Client: The target is a DUF4313 domain-containing protein: MDTNKTLGYDWEYGHEEVAIRVSSYRNNGNLYVGLCHREEGEWGDFGDVTINLPFSFLEPNEAYITGDFTKDMIRFIKAHKLGKVLDETAKSGYGTYQKVAFDLARLAEFDPEGVAEHCKMMGIELPKEKPKKVKKQNRGKER

The starting design is a 72-residue minibinder: MRERLAGYSDAELDEILFPEANYNRPLRSKPKTPEEQAARRVAIEFLREEGMDARRLSNAMLRAIIEKLLEQ

Predicted complex (target, then binder):
Amino acid sequence: MDTNKTLGYDWEYGHEEVAIRVSSYRNNGNLYVGLCHREEGEWGDFGDVTINLPFSFLEPNEAYITGDFTKDMIRFIKAHKLGKVLDETAKSGYGTYQKVAFDLARLAEFDPEGVAEHCKMMGIELPKEKPKKVKKQNRGKER
Amino acid sequence: MRERLAGYSDAELDEILFPEANYNRPLRSKPKTPEEQAARRVAIEFLREEGMDARRLSNAMLRAIIEKLLEQ
């Protein structure tokens, strides 16, 4: 029974085993990605991965990343192959925010219902698993 | 001396800084008790005086940060 996989998140102030939650921001449909953790037998919020900027142009799988502990968050995204960090930033108010193109098929391994709902809202097809493995035997090399 | 935008409440600052994000955050799973809310406000204000805007951080993150800062 593996309905809620967890991932290790190492940040400046500790280590946390987190679950991925996927949704859509209500006001504009942009991709939401957040972290949940288990506390006293219940799931609770740990932190957001994404931030919803008020006037951004994003593809359905793209989002800007929180300005809170951004280096740790980018490392987390890369280590677990959640998406590709793009060479784009946006400024808004008090911060500069990095853009990431998330791998929706990968996110669906953790929150298939959330990804499905987001794809439906955006009018795109559900992600499929990639055709047979493209690379093997090099798994330990991509860290 | 660090000055915040004078004349704005915390709720007003949230609306100024994050107008749609707070309204559309879907993930709060259960309400905090009055004691938890008060402790959270104190923690956020303490960290703001240390130069950190912690209003978007979870209580778990706030706890970890403050414990680390107090260890010295």

Where do they meet?

Consultant: The structures and effects I describe are a model's predictions, plausible but untested. The binder's Leu57, Ala60, Met61, Ala64, Ile65 and Lys68, in and just before helix 3, cover an aromatic patch of target Trp11, Tyr13, Phe46 and Phe69. Binder Ser58 hydrogen-bonds to the backbone of target Phe46, and binder Arg63 pairs with target Glu39. Elsewhere, binder Asn24 and Leu27 rest against target Arg26 and Arg21, respectively.

Client: Would the Asn24Asp, Leu27Glu, Ala64Pro variant hurt the binder's grip?

Consultant: No, predicted binding holds steady, so the starting design remains the current lead. The binder shifts, and its Asp24 makes a backbone hydrogen bond with target Arg26. Its Glu27 only grazes target Arg21 despite their opposite charges, while its Pro64 still meets target Trp11.

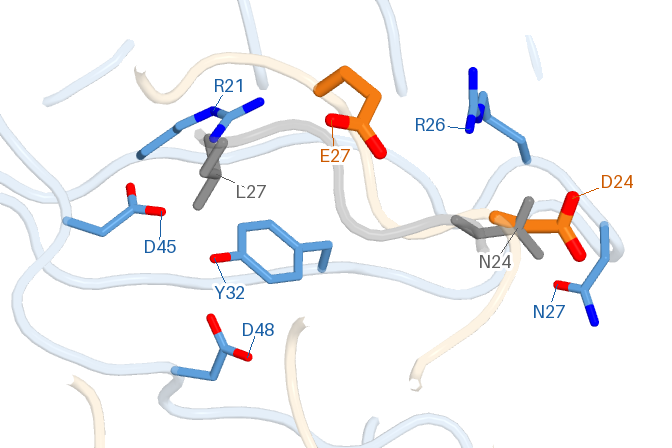
Asn24Asp and Leu27Glu, with old side chains gray, new ones orange and target residues, including Arg21, Arg26 and Asn27, blue. Only one of the repeated predictions is pictured each time, with dashes for its possible hydrogen bonds; a bond that most other predictions lack is treated as absent in the text.

Client: Verdict on Asn24Asp alone?

Consultant: Neutral in the prediction, and not kept. This helix 1 position loses its contact with target Arg26, which suggests that contact contributes little.

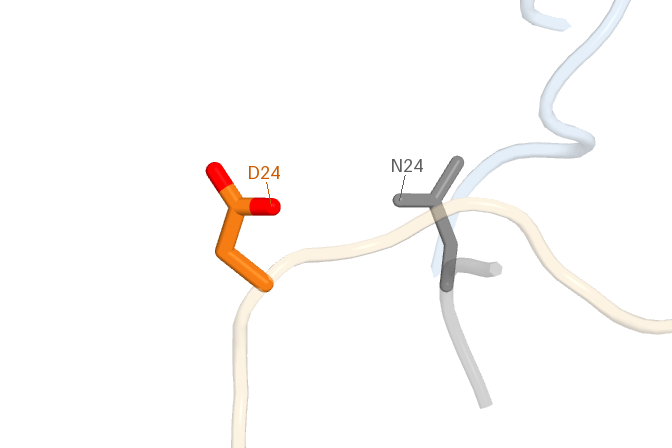
Asn24Asp, with the old binder overlaid on the new pose and no target residue near enough to draw.

Client: Do Leu5Lys, Leu27Glu, Asp53Lys and Ala60Asn do anything to binding at all?

Consultant: Yes, they are predicted to weaken it. Binder Asn60 keeps alanine's contact with target Phe46 and adds target His37 and the Asp45 backbone. But the pose moves, parting binder Ile65 from target Phe69. Losing that hydrophobic contact may outweigh the gains, though no single mutation can be blamed.

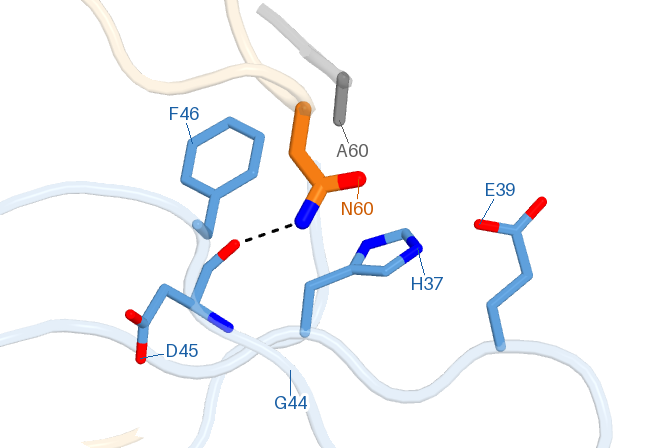
Ala60Asn beside target His37, Asp45 and Phe46.

Client: Do Leu5Asp, Leu17Arg, Arg56Lys and Lys68Glu make this binder stickier?

Consultant: No, less sticky by prediction. In the current lead, binder Lys68 lies against target Tyr13, binder Arg56 brushes target Asp68, and neither leucine has a lasting target contact. The variant cannot be placed reliably, so the cause is unclear.

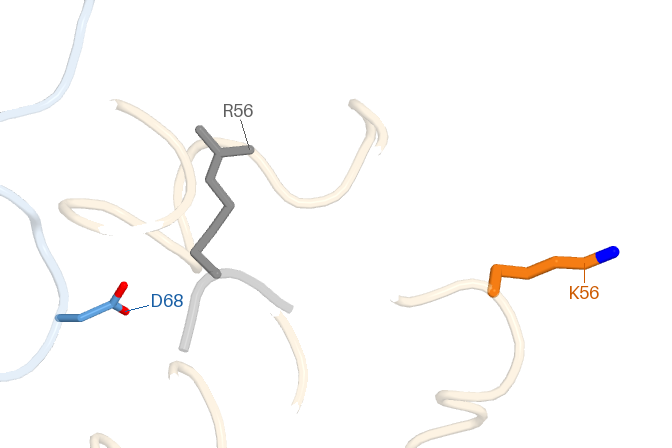
Arg56Lys overlaid on the earlier pose, near target Asp68.

Client: Would Glu20Ile, Arg25Leu, Leu57Glu and Ile65Leu hurt the grip?

Consultant: Yes, predicted binding weakens sharply, with no dependable bound arrangement. Binder Leu57 normally sits against target Asp68 and Phe69, so glutamate would put negative charge beside an acid and an oily ring. That is a plausible cause, but the other mutations may contribute.

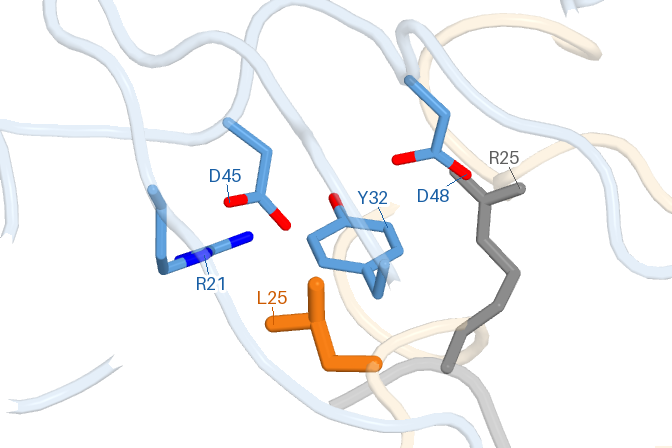
Arg25Leu with target Arg21, Tyr32, Asp45 and Asp48.

Client: Verdict on Arg28Asp?

Consultant: Neutral, as modelled, so the current lead stays. The binder shifts, and this loop residue goes from skimming target Asp45 to skimming target Arg21, Ser23 and Arg26. Neither charge seems to find a firm partner.

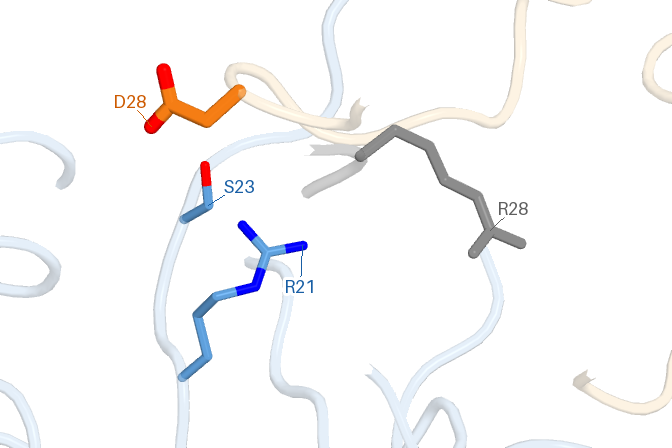
Arg28Asp near target Arg21 and Ser23, with the old binder overlaid on the new pose.

Client: Does Ser29Leu do anything to binding at all?

Consultant: Yes, it strengthens predicted binding, and this variant becomes the current lead. Serine in this loop hardly reaches target Gly44. Leucine nestles against target Arg21, Cys36, Gly44 and Asp45, and its backbone hydrogen-bonds to that aspartate. The larger nonpolar side chain probably fills space that serine leaves empty. The pose also adjusts, bringing binder Asn22 to target Tyr25 and Asp48.

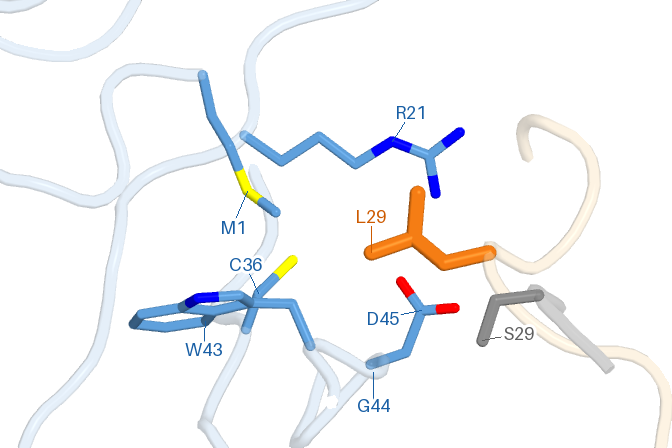
Ser29Leu among target Arg21, Cys36, Trp43, Gly44 and Asp45.

Client: Do Asn24Asp, Pro26Thr, Ser58Asn and Met61Leu make it stickier?

Consultant: No, it is predicted to be far less sticky, and has no trustworthy pose. The mutations touch both contact regions, including binder Pro26 against target Ser23 and Tyr32, and binder Ser58 and Met61 at the aromatic patch. Losing proline's rigidity may matter, but the effects cannot be separated.

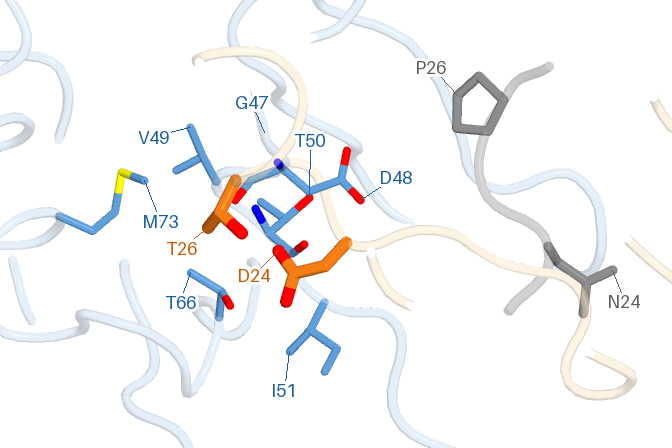
Asn24Asp and Pro26Thr overlaid on the earlier pose, with target residues including Gly47, Asp48 and Ile51.

Client: Would Pro19Asp, Tyr23Glu and Leu27Pro hurt the grip?

Consultant: No, they are expected to improve it, and all three join the current lead. Binder Asp19 hydrogen-bonds to target Tyr94, where proline had no stable contact. The backbone at binder position 23 switches from target Asn52 to Arg26, while binder Pro27 keeps a backbone bond to target Arg21.

More of helix 1 engages: binder Glu15 meets target Tyr94, and binder Leu17 meets target Pro54 and Phe55, although binder Asn22 leaves target Tyr25 and Asp48. Removing a helical proline and stiffening the loop could both help, but the credit belongs to the group.

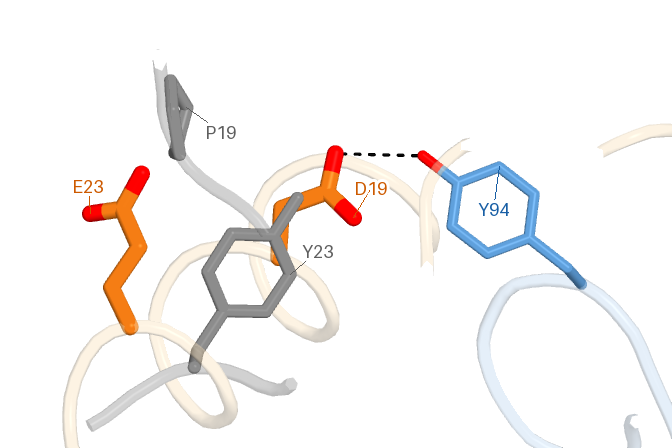
Tyr23Glu and Pro19Asp, with target Tyr94.

Client: Verdict on Asn22Leu, Arg25Val, Arg56His and Ser58Tyr?

Consultant: Strongly detrimental in the model, which finds no convincing placement. In the current lead, binder Arg25 forms salt bridges with target Asp45 and Asp48 and a hydrogen bond with target Tyr32, none of which valine's side chain can supply. Binder Asn22 and Ser58 also hydrogen-bond to the target's backbone, so several polar anchors probably go at once.

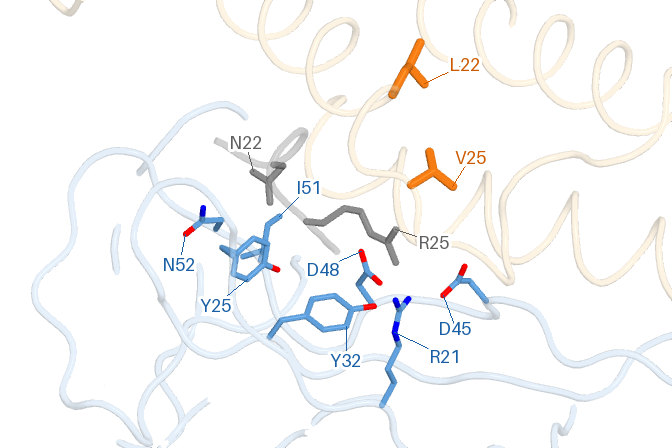
Arg25Val and Asn22Leu overlaid on the earlier pose, with target Tyr32, Asp45, Asp48 and Asn52.

Client: Do Arg4Glu, Leu13Ile, Lys32Arg and Glu50Gln do anything at all?

Consultant: Yes, they strengthen computed binding and are carried into the current lead. None of these positions touches the target consistently, before or after, so the contacts do not explain the gain.

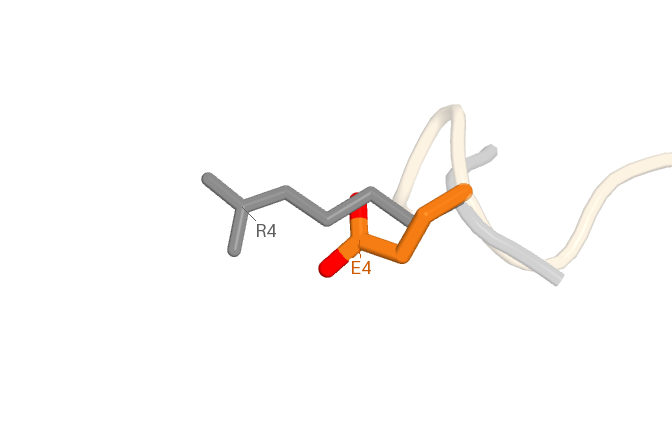
Arg4Glu, with no target residue near enough to draw.

Client: Do Glu15Arg, Phe18Ser and Pro27Ala make the binder stickier?

Consultant: No, less sticky, the model predicts. Binder Phe18 in helix 1 nests among target Ile51, Leu53, Ser92, Tyr94 and Tyr97, and the small, polar serine loses all of that. Binder positions 15 and 17 also disengage as the pose moves, while binder Ala27 preserves the backbone bond to target Arg21. Lost helix 1 packing is the likely cost.

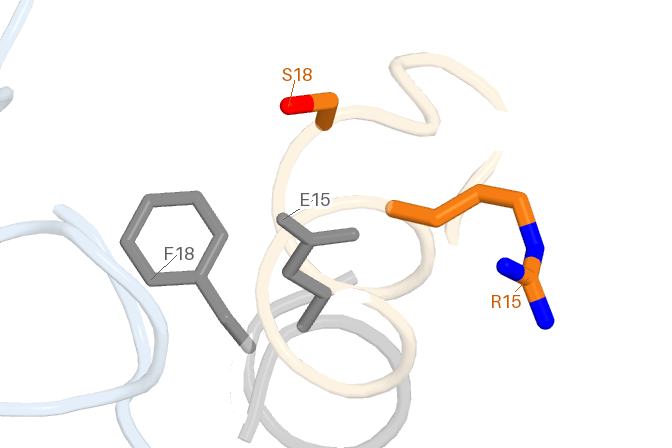
Phe18Ser and Glu15Arg, with the old binder overlaid on the new pose and no target residue in drawing range.

Client: Would Glu23Phe hurt the grip?

Consultant: Yes, it greatly weakens predicted binding. The backbone bond to target Arg26 survives, but contacts rearrange along helix 1. Despite some new ones, binder Asp14 loses its hydrogen bond to target Gly93, binder Glu15 leaves target Tyr94, and binder Leu17 leaves target Phe55. An aromatic ring here may seat the helix less well, which would also fit the earlier tyrosine, though the local contact cannot explain so large a drop.

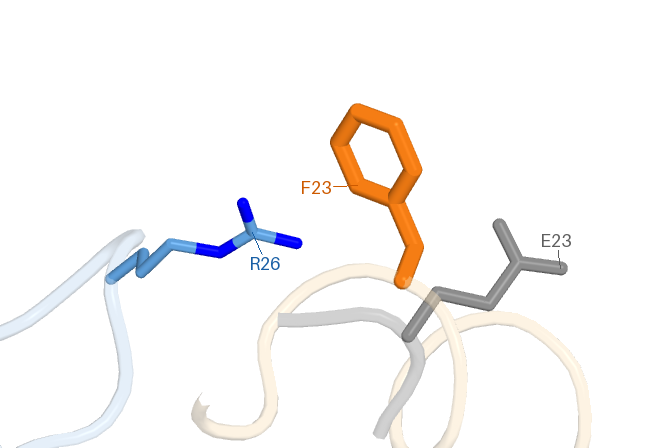
Glu23Phe beside target Arg26.

Client: Verdict on Asp14Tyr, Phe18Met, Asn22Ser and Pro27Val?

Consultant: Very detrimental, by prediction. Binder Tyr14 and Ser22 lose the hydrogen bonds to the target backbone at Gly93 and Asn52. Binder Met18, though hydrophobic, retains none of the ring's contacts. Binder Val27 still bonds to target Arg21, so the trouble again seems to lie in helix 1.

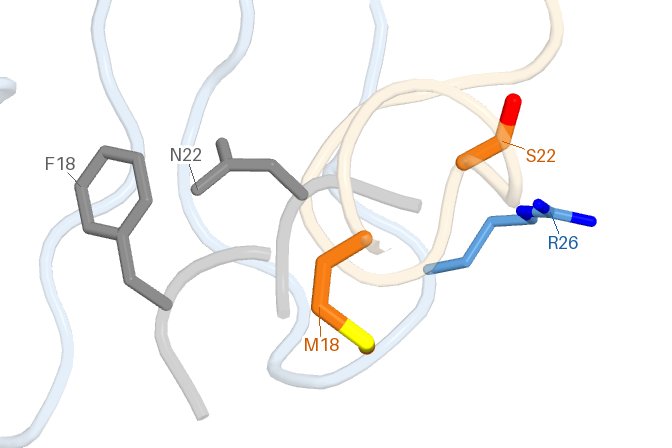
Phe18Met and Asn22Ser with target Arg26, the old binder overlaid on the new pose.

Client: Does Met61Gln do anything to binding at all?

Consultant: Not really, it is modelled as neutral and is not kept. Glutamine stays against target Trp11 and Phe46 but loses target Phe69, and binder Arg56 leaves target Tyr94. Similar length and flexibility may be enough at this helix 3 position.

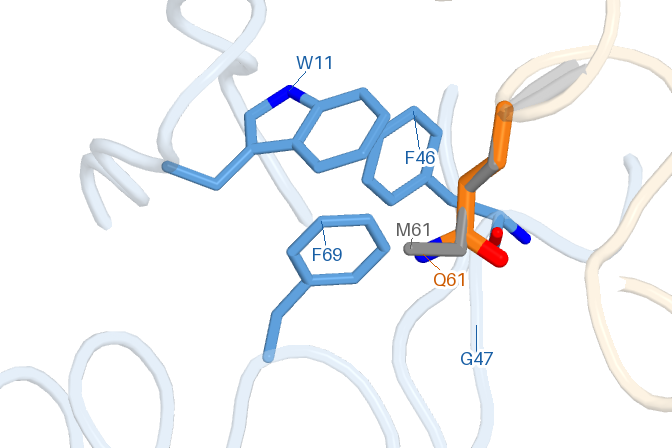
Met61Gln among target Trp11, Phe46 and Phe69.

Client: Do Leu17Ile, Asn24Met and Lys68Thr make it stickier?

Consultant: No, it is expected to be less sticky. Binder Met24 and Thr68 keep their predecessors' partners, but binder Ile17 holds only target Pro54, losing Phe55. Nearby helix 1 contacts with target Gly93 and Tyr94 also go. Isoleucine branches closer to the backbone and may fit less well, though this variant does not isolate it.

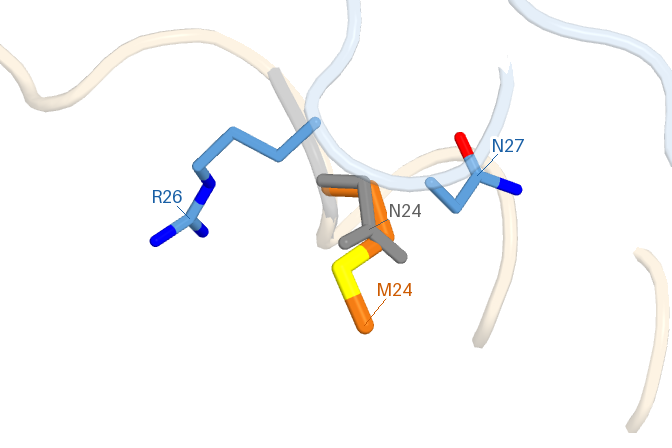
Asn24Met beside target Arg26 and Asn27.

Client: Which design comes out best overall?

Consultant: The one carrying Arg4Glu, Leu13Ile, Pro19Asp, Tyr23Glu, Leu27Pro, Ser29Leu, Lys32Arg and Glu50Gln. It is predicted to bind far better than the start, with a confidently modelled interface.

Its sequence is: MREELAGYSDAEIDEILFDEANENRPPRLKPRTPEEQAARRVAIEFLREQGMDARRLSNAMLRAIIEKLLEQ

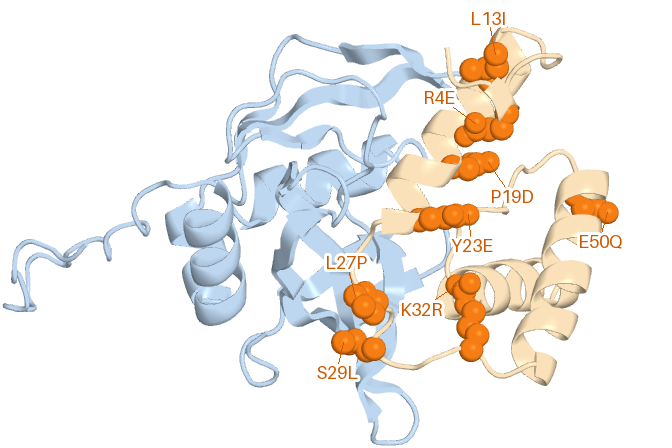
The final complex, with the target pale blue, the binder pale orange and side chains that differ from the start as orange spheres.

Client: So what does this target want from a binder?

Consultant: The predictions favor three contact regions. In helix 1, they favor an aromatic Phe18 and a nonpolar Leu17 against the target surface around Leu53, Phe55 and Tyr94, with short polar side chains at binder positions 14, 19 and 22 for hydrogen bonds. In the following binder loop, they favor a positive Arg25 for target Asp45 and Asp48, a compact Pro26 against target Tyr32, and a hydrophobic Leu29 by target Cys36. Around helix 3, they favor mostly nonpolar cover for the target's aromatic patch, including binder Leu57 and Ile65, with a small hydrogen-bonding Ser58. Glutamine is tolerated at binder position 61.

Single mutations support leucine over serine at binder position 29 and glutamate over phenylalanine at 23. Grouped mutations argue, less certainly, against replacing the binder's Leu17 or Phe18, removing the charge of its Arg25, or putting an acid at its position 57.